Biochemist: The target is a dinitrogenase iron-molybdenum cofactor biosynthesis domain-containing protein from Archaeoglobus fulgidus. Its sequence is: MRVAMPILDQKDGLRVAPHFGKARRFYILDLESGKSSVVEIPEAEKGRGRMIAEILREKGVSVVVCRNIGEGALERLKEAGIEVRKTDKSNPDDAVEDLRV

The starting design is a helical minibinder of 92 residues: SELERLLEEFAEEYEDEEFIELVRRLIERLGIRSLREAREVVEIVDEFYLYLDDVDDPAEAMRRVFEAVERVRSIEEAREAVRELYRELRRQ

In silico complex, binder last:
């Protein structure tokens, strides 16, 4: 299972971004292997939400964990077969732990 | 001041220059000095940011909201301006 989170890249490490649609990077974690990567989202003039969903689908993402997400992005992720889980945690490891239940 | 401390907290949390600039413009334009009203402004901008996920052209939405906040005269007018802009720009 691969999990994606929108992130801010800070000196002290990665933080889950407050808003999904403005995120320029996604952290992808494979829960089975423990391997991770960061994917940059290209700038888009229009259709950014669809582009994000397609990029994450192509990367094999099945779950997005995020803090805040609008209806349009939520809908496009669901259309791509990607489940959305909300978190109030800004630490990516803490945000993922709820999925391991 | 407590207001300045609040704005610093949001600047660190969001790390989004446009977010903070919108908040500051509204605070300055409306003459807001209380923490309660400042939090209402943050909530309005936060609501607008959720709408960005549902518009086709977020960059245009950002330009439009910066223009709209120049005309508001109250927190309620700001709230309605954000919601009216969403109705105009949301995906059809």
């Amino acid at each position: 299972m691969r999990v994606a989170m929108p992130i801010l890249d800070q000196k002290d490490g990665l933080r889950v971004a407050p808003h999904f649609g403005k995120a320029r990077r996604f952290y992808i974690l494979d829960l089975e292997s423990g391997k991770s990567s960061v994917v940059e989202i290209p700038e888009a003039e229009k259709g950014r939400g669809r582009m994000i969903a397609e990029i994450l689908r192509e990367k094999g993402v099945s779950v997005v964990v995020c803090r805040n997400i609008g209806e349009g992005a939520l809908e496009r992720l669901k259309e791509a077969g990607i489940e959305v889980r909300k978190t109030d945690k800004s630490n990516p490891d803490d945000a993922v732990e709820d999925l391991r239940v | 001041s407590e207001l300045e401390r609040l704005l610093e907290e949001f600047a660190e949390e969001y790390e989004d220059e446009e977010f903070i600039e919108l908040v500051r413009r509204l605070i300055e334009r409306l003459g807001i000095r209380s923490l309660r009203e400042a939090r209402e402004v943050v909530e309005i901008v936060d609501e607008f940011y959720l709408y960005l996920d549902d518009v086709d052209d977020p960059a245009e939405a950002m330009r439009r909201v910066f223009e709209a906040v120049e005309r508001v005269r109250s927190i309620e007018e700001a709230r309605e301006a954000v919601r009216e802009l969403y109705r105009e720009l949301r995906r059809q």

Where does it sit?

Structural biologist: Against the target's P18 to K22 and R67 to R76 stretches, with L8 and the K46 loop also in reach. All structures and outcomes here are computed rather than measured, with each effect coming from a comparison of predicted interfaces. Every round starts from the best design so far, the incumbent, and is judged against it.

Biochemist: The first change is Y49D, in helix 3. What happens to binding?

Structural biologist: Predicted binding decreases. Y49 rests against target H19 and K22, and with aspartate the binder has no reliable placement. A short carboxylate probably cannot replace the ring's broad surface.

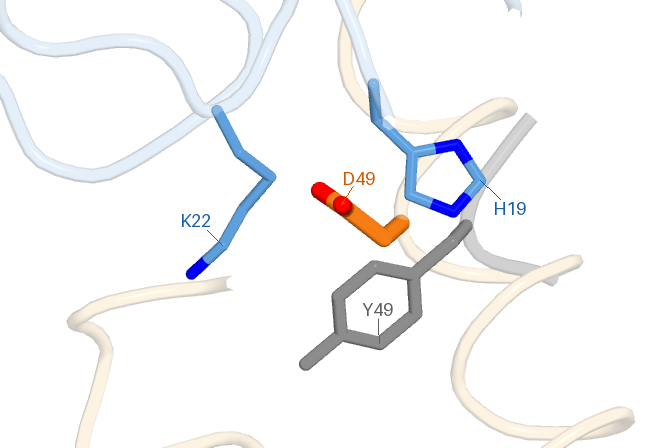
Y49D beside target H19 and K22, with the old side chain gray, the new one orange and target residues blue. Throughout, dashed lines are the polar contacts of just the one model drawn; only those that persist from model to model count as bonds in the text.

Biochemist: Do E15A and D53H make the binder less effective?

Structural biologist: Yes, it is predicted to be less effective. Binder loop residue E15 lies against target L8 and Q10, while D53, in helix 3, hydrogen-bonds to the backbone of target G21 and G70. The variant cannot be placed with confidence, and either change could be responsible.

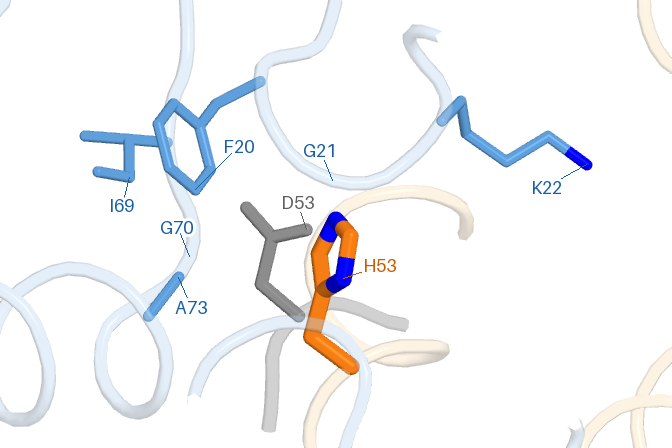
D53H with target F20, G21, K22, I69, G70 and A73.

Biochemist: Would L50V with Y86H tighten or loosen the grip?

Structural biologist: Tighten it, in the prediction, so both carry forward. L50 in helix 3 packs against target N68 and I69, which valine only grazes. Binder D54 gains hydrogen bonds to the backbone of target E71 and G72, and binder D56 a salt bridge to target R50. A smaller side chain may let the helix settle differently, but Y86H, in helix 5 and without lasting target contact, could also contribute.

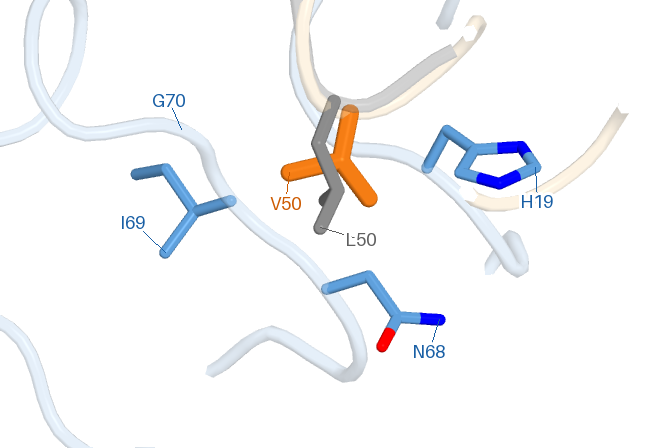
L50V with target H19, N68, I69 and G70.

Biochemist: What happens with D56S and D57E, in the loop after helix 3?

Structural biologist: Computed binding decreases. Serine gives up D56's salt bridge to target R50 and its backbone hydrogen bond with target G47. E57 keeps D57's contact with target K46 and adds a salt bridge there, apparently too little to compensate.

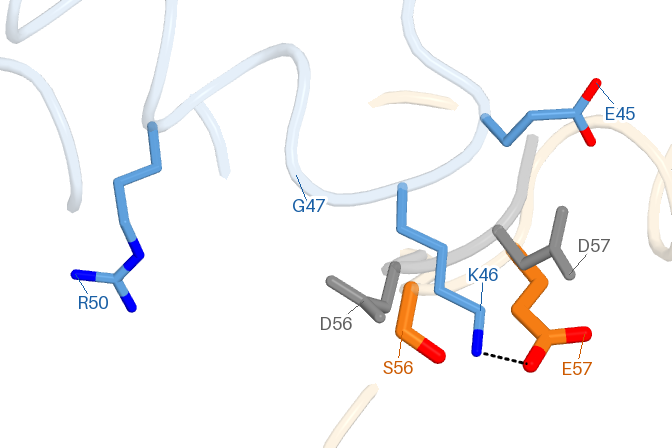
D56S and D57E with target E45, K46, G47 and R50.

Biochemist: Does E15Q make the binder less effective?

Structural biologist: No, more effective by prediction, and it joins the incumbent. Glutamine stays against target L8 and trades a hydrogen bond to target Q10 for one to the backbone of target D9. Its amide can donate to a backbone carbonyl, as glutamate cannot. That may explain the gain, even though binder D56 loses its links to target G47 and R50 in this model.

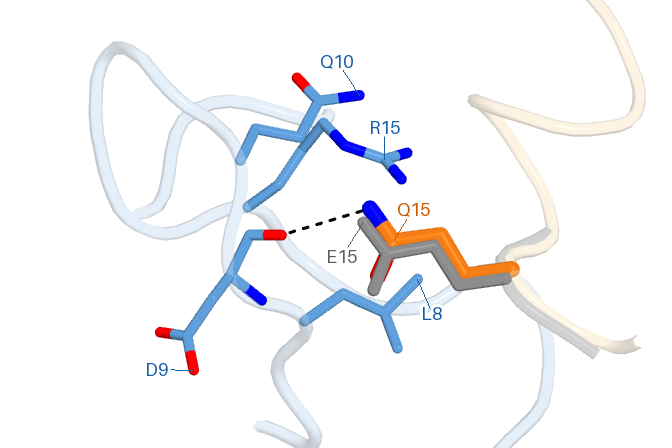
E15Q with target L8, D9, Q10 and R15.

Biochemist: Would Y14E, in helix 1, tighten or loosen the grip?

Structural biologist: Loosen it greatly, as modelled. Y14 lies against target P18 and H19, and the glutamate variant finds no dependable position. Proline and histidine rings both make good partners for an aromatic face, which a flexible, charged side chain presumably cannot imitate.

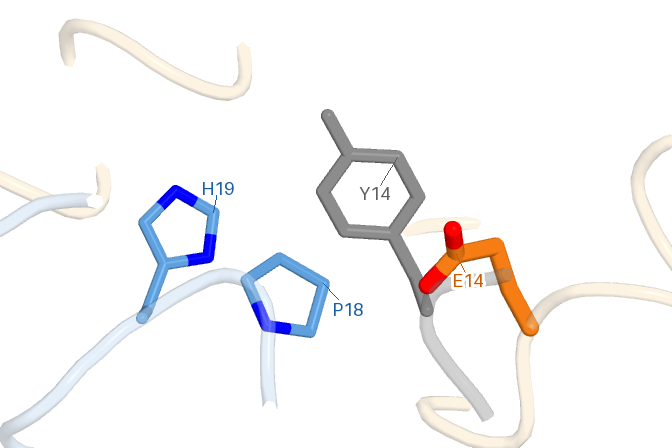
Y14E laid onto the earlier design's pose, with target P18 and H19.

Biochemist: Suppose helix 3 takes L52D and D53N. What happens to binding?

Structural biologist: It is predicted to fall steeply. D53 hydrogen-bonds to the backbone of target G70 and nestles against G70 and A73, whereas asparagine only brushes other target residues. Position 52 also loses its faint contact with target K22. The charge at 53 may matter, but the pair does not isolate it.

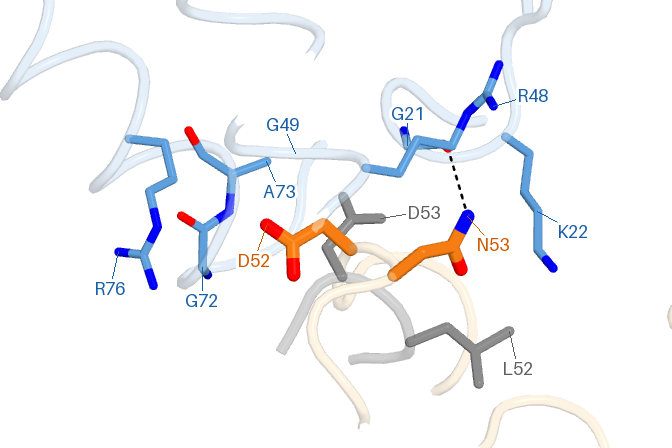
D53N and L52D, the old binder laid onto the new pose, with target residues including G21, K22, A73 and R76.

Biochemist: Do F19Y and E70R make it a less effective binder?

Structural biologist: No, about equally effective in the prediction, so the incumbent stays. Binder F19, in helix 2, only skims target H19, and tyrosine makes no lasting contact. Binder position 70, in helix 4, makes none with either side chain.

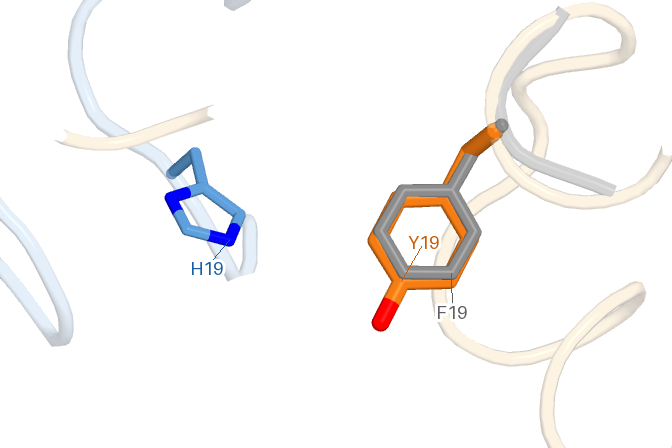
F19Y with target H19.

Biochemist: Would F19Y paired with F10L tighten or loosen the grip?

Structural biologist: The predicted grip tightens greatly, and both are kept. Neither new residue holds the target, and although binder D46 gains packing against target H19, it does so in the previous round too. The contacts therefore don't explain the gain. The comparison points to F10L in helix 1, alone or with Y19, perhaps acting through the binder's internal packing.

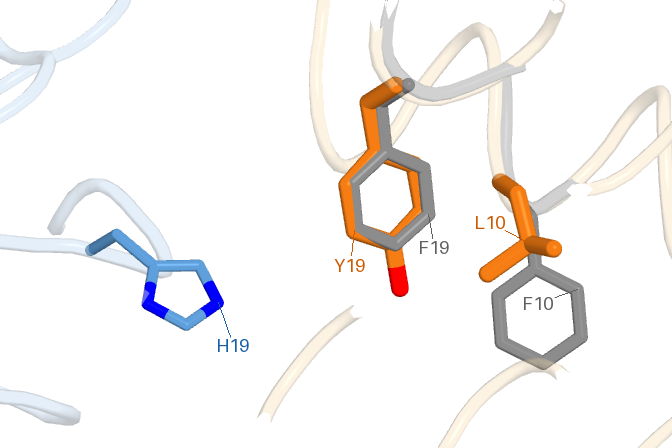
F19Y and F10L with target H19.

Biochemist: What do Y49Q and D56Y do to binding?

Structural biologist: Modelled binding drops sharply. Glutamine still touches target H19 and hydrogen-bonds to target K22, but lacks the ring. D56, which again engages target G47 and R50 in this incumbent, becomes a tyrosine that just leans on target K46. Either loss could dominate, and a new salt bridge from binder D16 to target K22 does not rescue the pair.

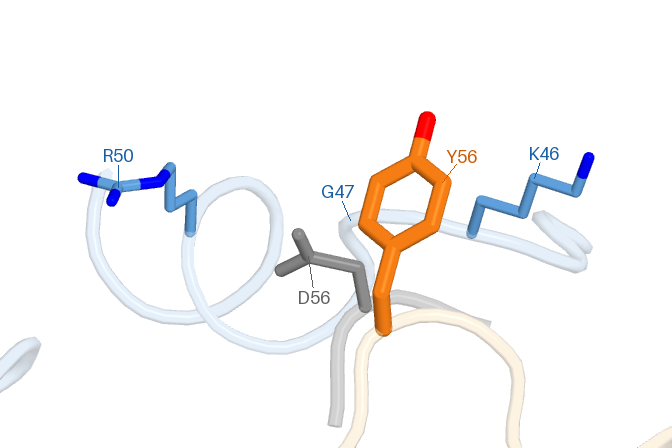
D56Y with target K46, G47 and R50.

Biochemist: Is the binder less effective with Q15K and Y49H?

Structural biologist: Yes, that is the prediction. Lysine keeps contact with target L8 but loses the hydrogen bond to the backbone of target D9. Histidine preserves packing against target H19 and K22 and adds a hydrogen bond to the latter. The lost backbone bond is a plausible cause, though the smaller ring may cost something too.

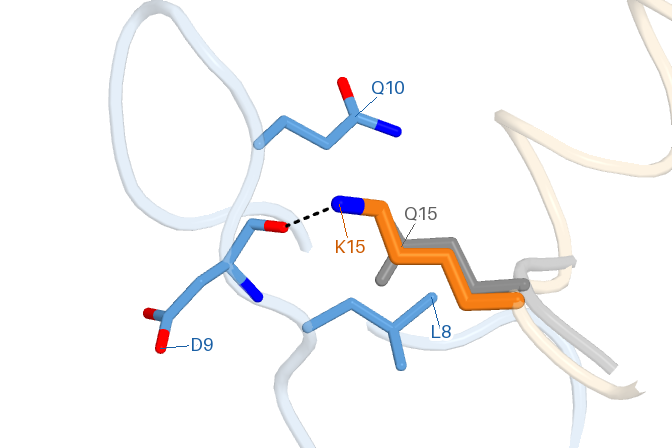
Q15K with target L8, D9 and Q10.

Biochemist: Would P58N, at the start of helix 4, tighten or loosen the grip?

Structural biologist: Likely neither, as computed, and it is not kept. Proline hardly reaches target E45, while asparagine packs there and forms hydrogen bonds with the backbone of target E45 and R48. Binder D53 meanwhile loses its packing against target G70 and A73, so gains and losses may cancel.

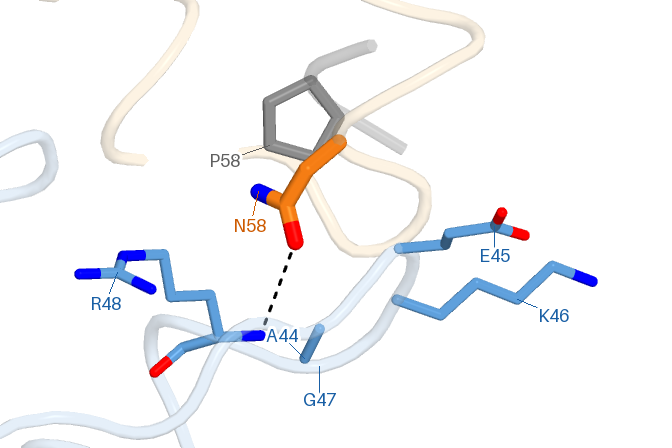
P58N with target A44 through R48.

Biochemist: What happens to binding with D53E?

Structural biologist: Predicted binding decreases greatly. Glutamate still hydrogen-bonds to the backbone of target G70 and reaches that of G21, but it leaves target A73, and binder D54 loses its bond to the backbone of target G72. Since the charge is unchanged, the extra methylene probably spoils a close fit against these glycines.

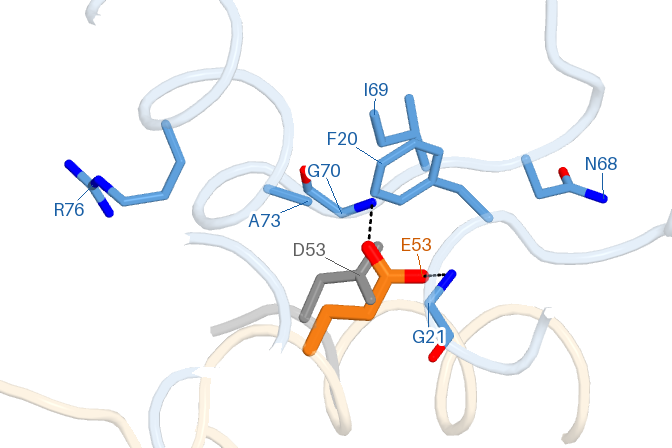
D53E with target residues including G21, I69, G70 and A73.

Biochemist: Do E12N, L52I and D57S leave the binder less effective?

Structural biologist: Yes, far less effective in the model. Position 12 keeps its backbone hydrogen bond to target Q10, and isoleucine sits more fully against target K22. Serine swaps D57's contact with target K46 for a bond to the backbone of target E45. Removing an acid near that lysine may hurt, as may a beta-branched residue in helix 3, but no single change can be blamed.

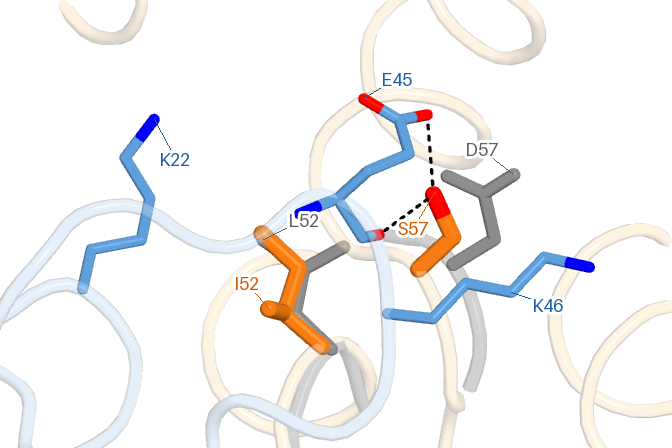
D57S and L52I with target K22, E45 and K46.

Biochemist: Would P58N together with R73S and R90K tighten or loosen the grip?

Structural biologist: It is expected to tighten, and all three enter the incumbent. N58 only grazes target K22 and E45, while binder positions 73, in a loop, and 90, in helix 5, have no stable target contact before or after. Binder D56 gains packing against target K46, but the contacts explain little. P58N alone is about neutral, so at least one companion seems to be needed.

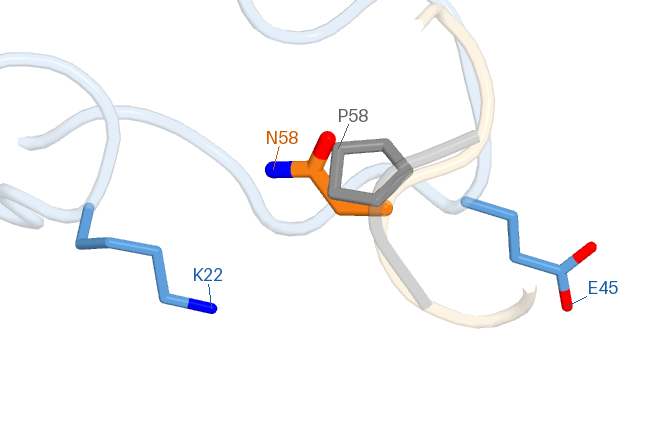
P58N with target K22 and E45.

Biochemist: What does A68V do to binding?

Structural biologist: Predicted binding stays about level, and alanine remains. Neither side chain at this helix 4 position engages the target, and the binder seems to tolerate the extra bulk.

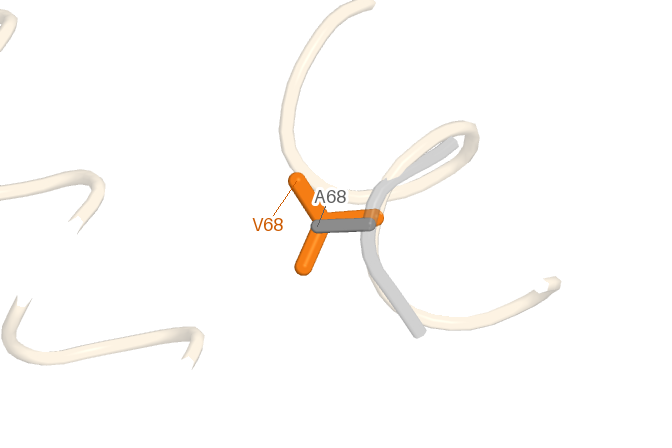
A68V, with no target residue close enough to draw.

Biochemist: Do I20M and I27V make the binder less effective?

Structural biologist: No, about as effective by prediction, so the incumbent stands. Both exchange one hydrophobic side chain for another in helix 2, with no persistent target contact to gain or lose.

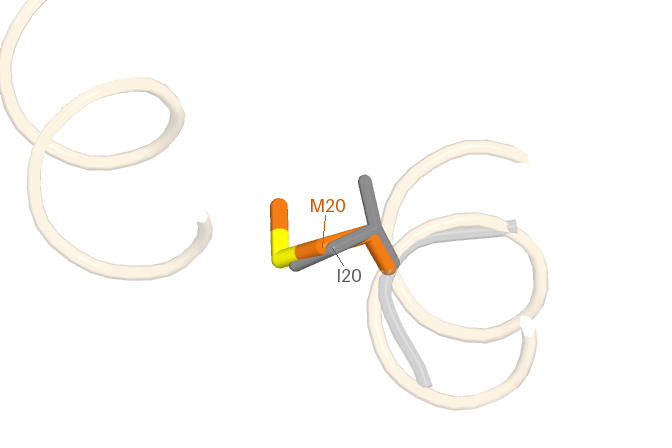
I20M, with no target residue near enough to show.

Biochemist: Would E43P, E80R and V82I tighten or loosen the grip?

Structural biologist: Loosen it greatly, the prediction says. None of these positions has a steady hold on the target before or after, so direct contacts don't account for it. Proline lacks a backbone NH and might distort helix 3, which carries much of the interface, though the two helix 5 changes cannot be excluded.

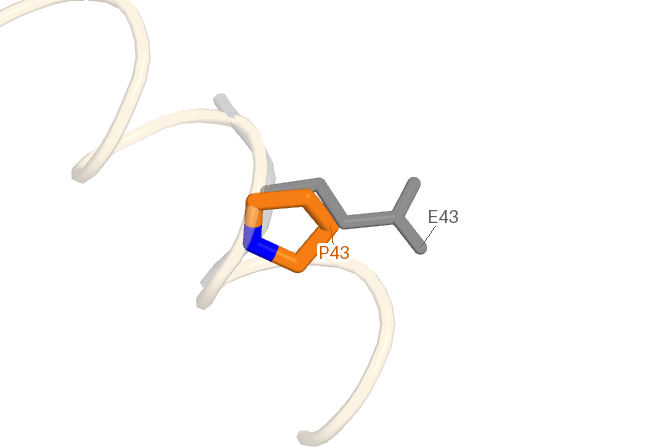
E43P, with no target residue within drawing range.

Biochemist: Which design comes out best overall?

Structural biologist: The one carrying F10L, E15Q, F19Y, L50V, P58N, R73S, Y86H and R90K. It is predicted to bind far better than the start, with a confidently modelled interface. Its sequence is: SELERLLEELAEEYQDEEYIELVRRLIERLGIRSLREAREVVEIVDEFYVYLDDVDDNAEAMRRVFEAVERVSSIEEAREAVRELHRELKRQ

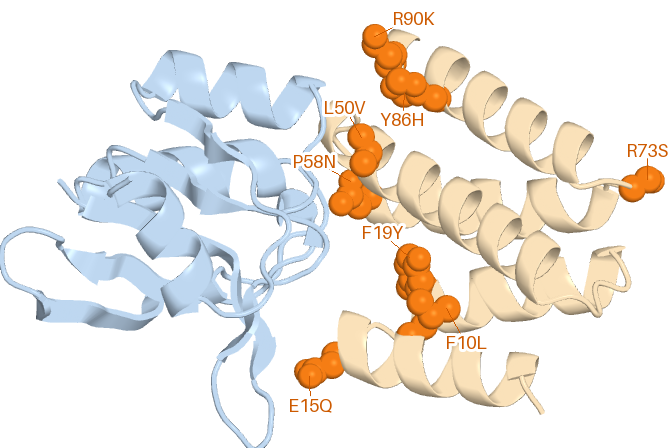
The final complex, with the target pale blue, the binder pale orange and side chains that differ from the start as orange spheres.

Biochemist: So what does this target want from a binder?

Structural biologist: The predictions favor tyrosines at binder positions 14 and 49, covering target P18, H19 and K22, with binder D46 hydrogen-bonding to that histidine and binder E13 pairing with target R67. They also favor polar groups that fit exposed target backbone: glutamine at 15 for target D9, and aspartates at 53 and 54 for target G70 and G72. Aspartates at 56 and 57 appear to suit the target's K46 loop, though they change only in combinations.

They disfavor acids in place of either tyrosine, a longer side chain at 53 even with the same charge, and possibly proline within helix 3. Positions without direct contact deserve attention too, since leucine at 10 with tyrosine at 19 brings a large predicted gain.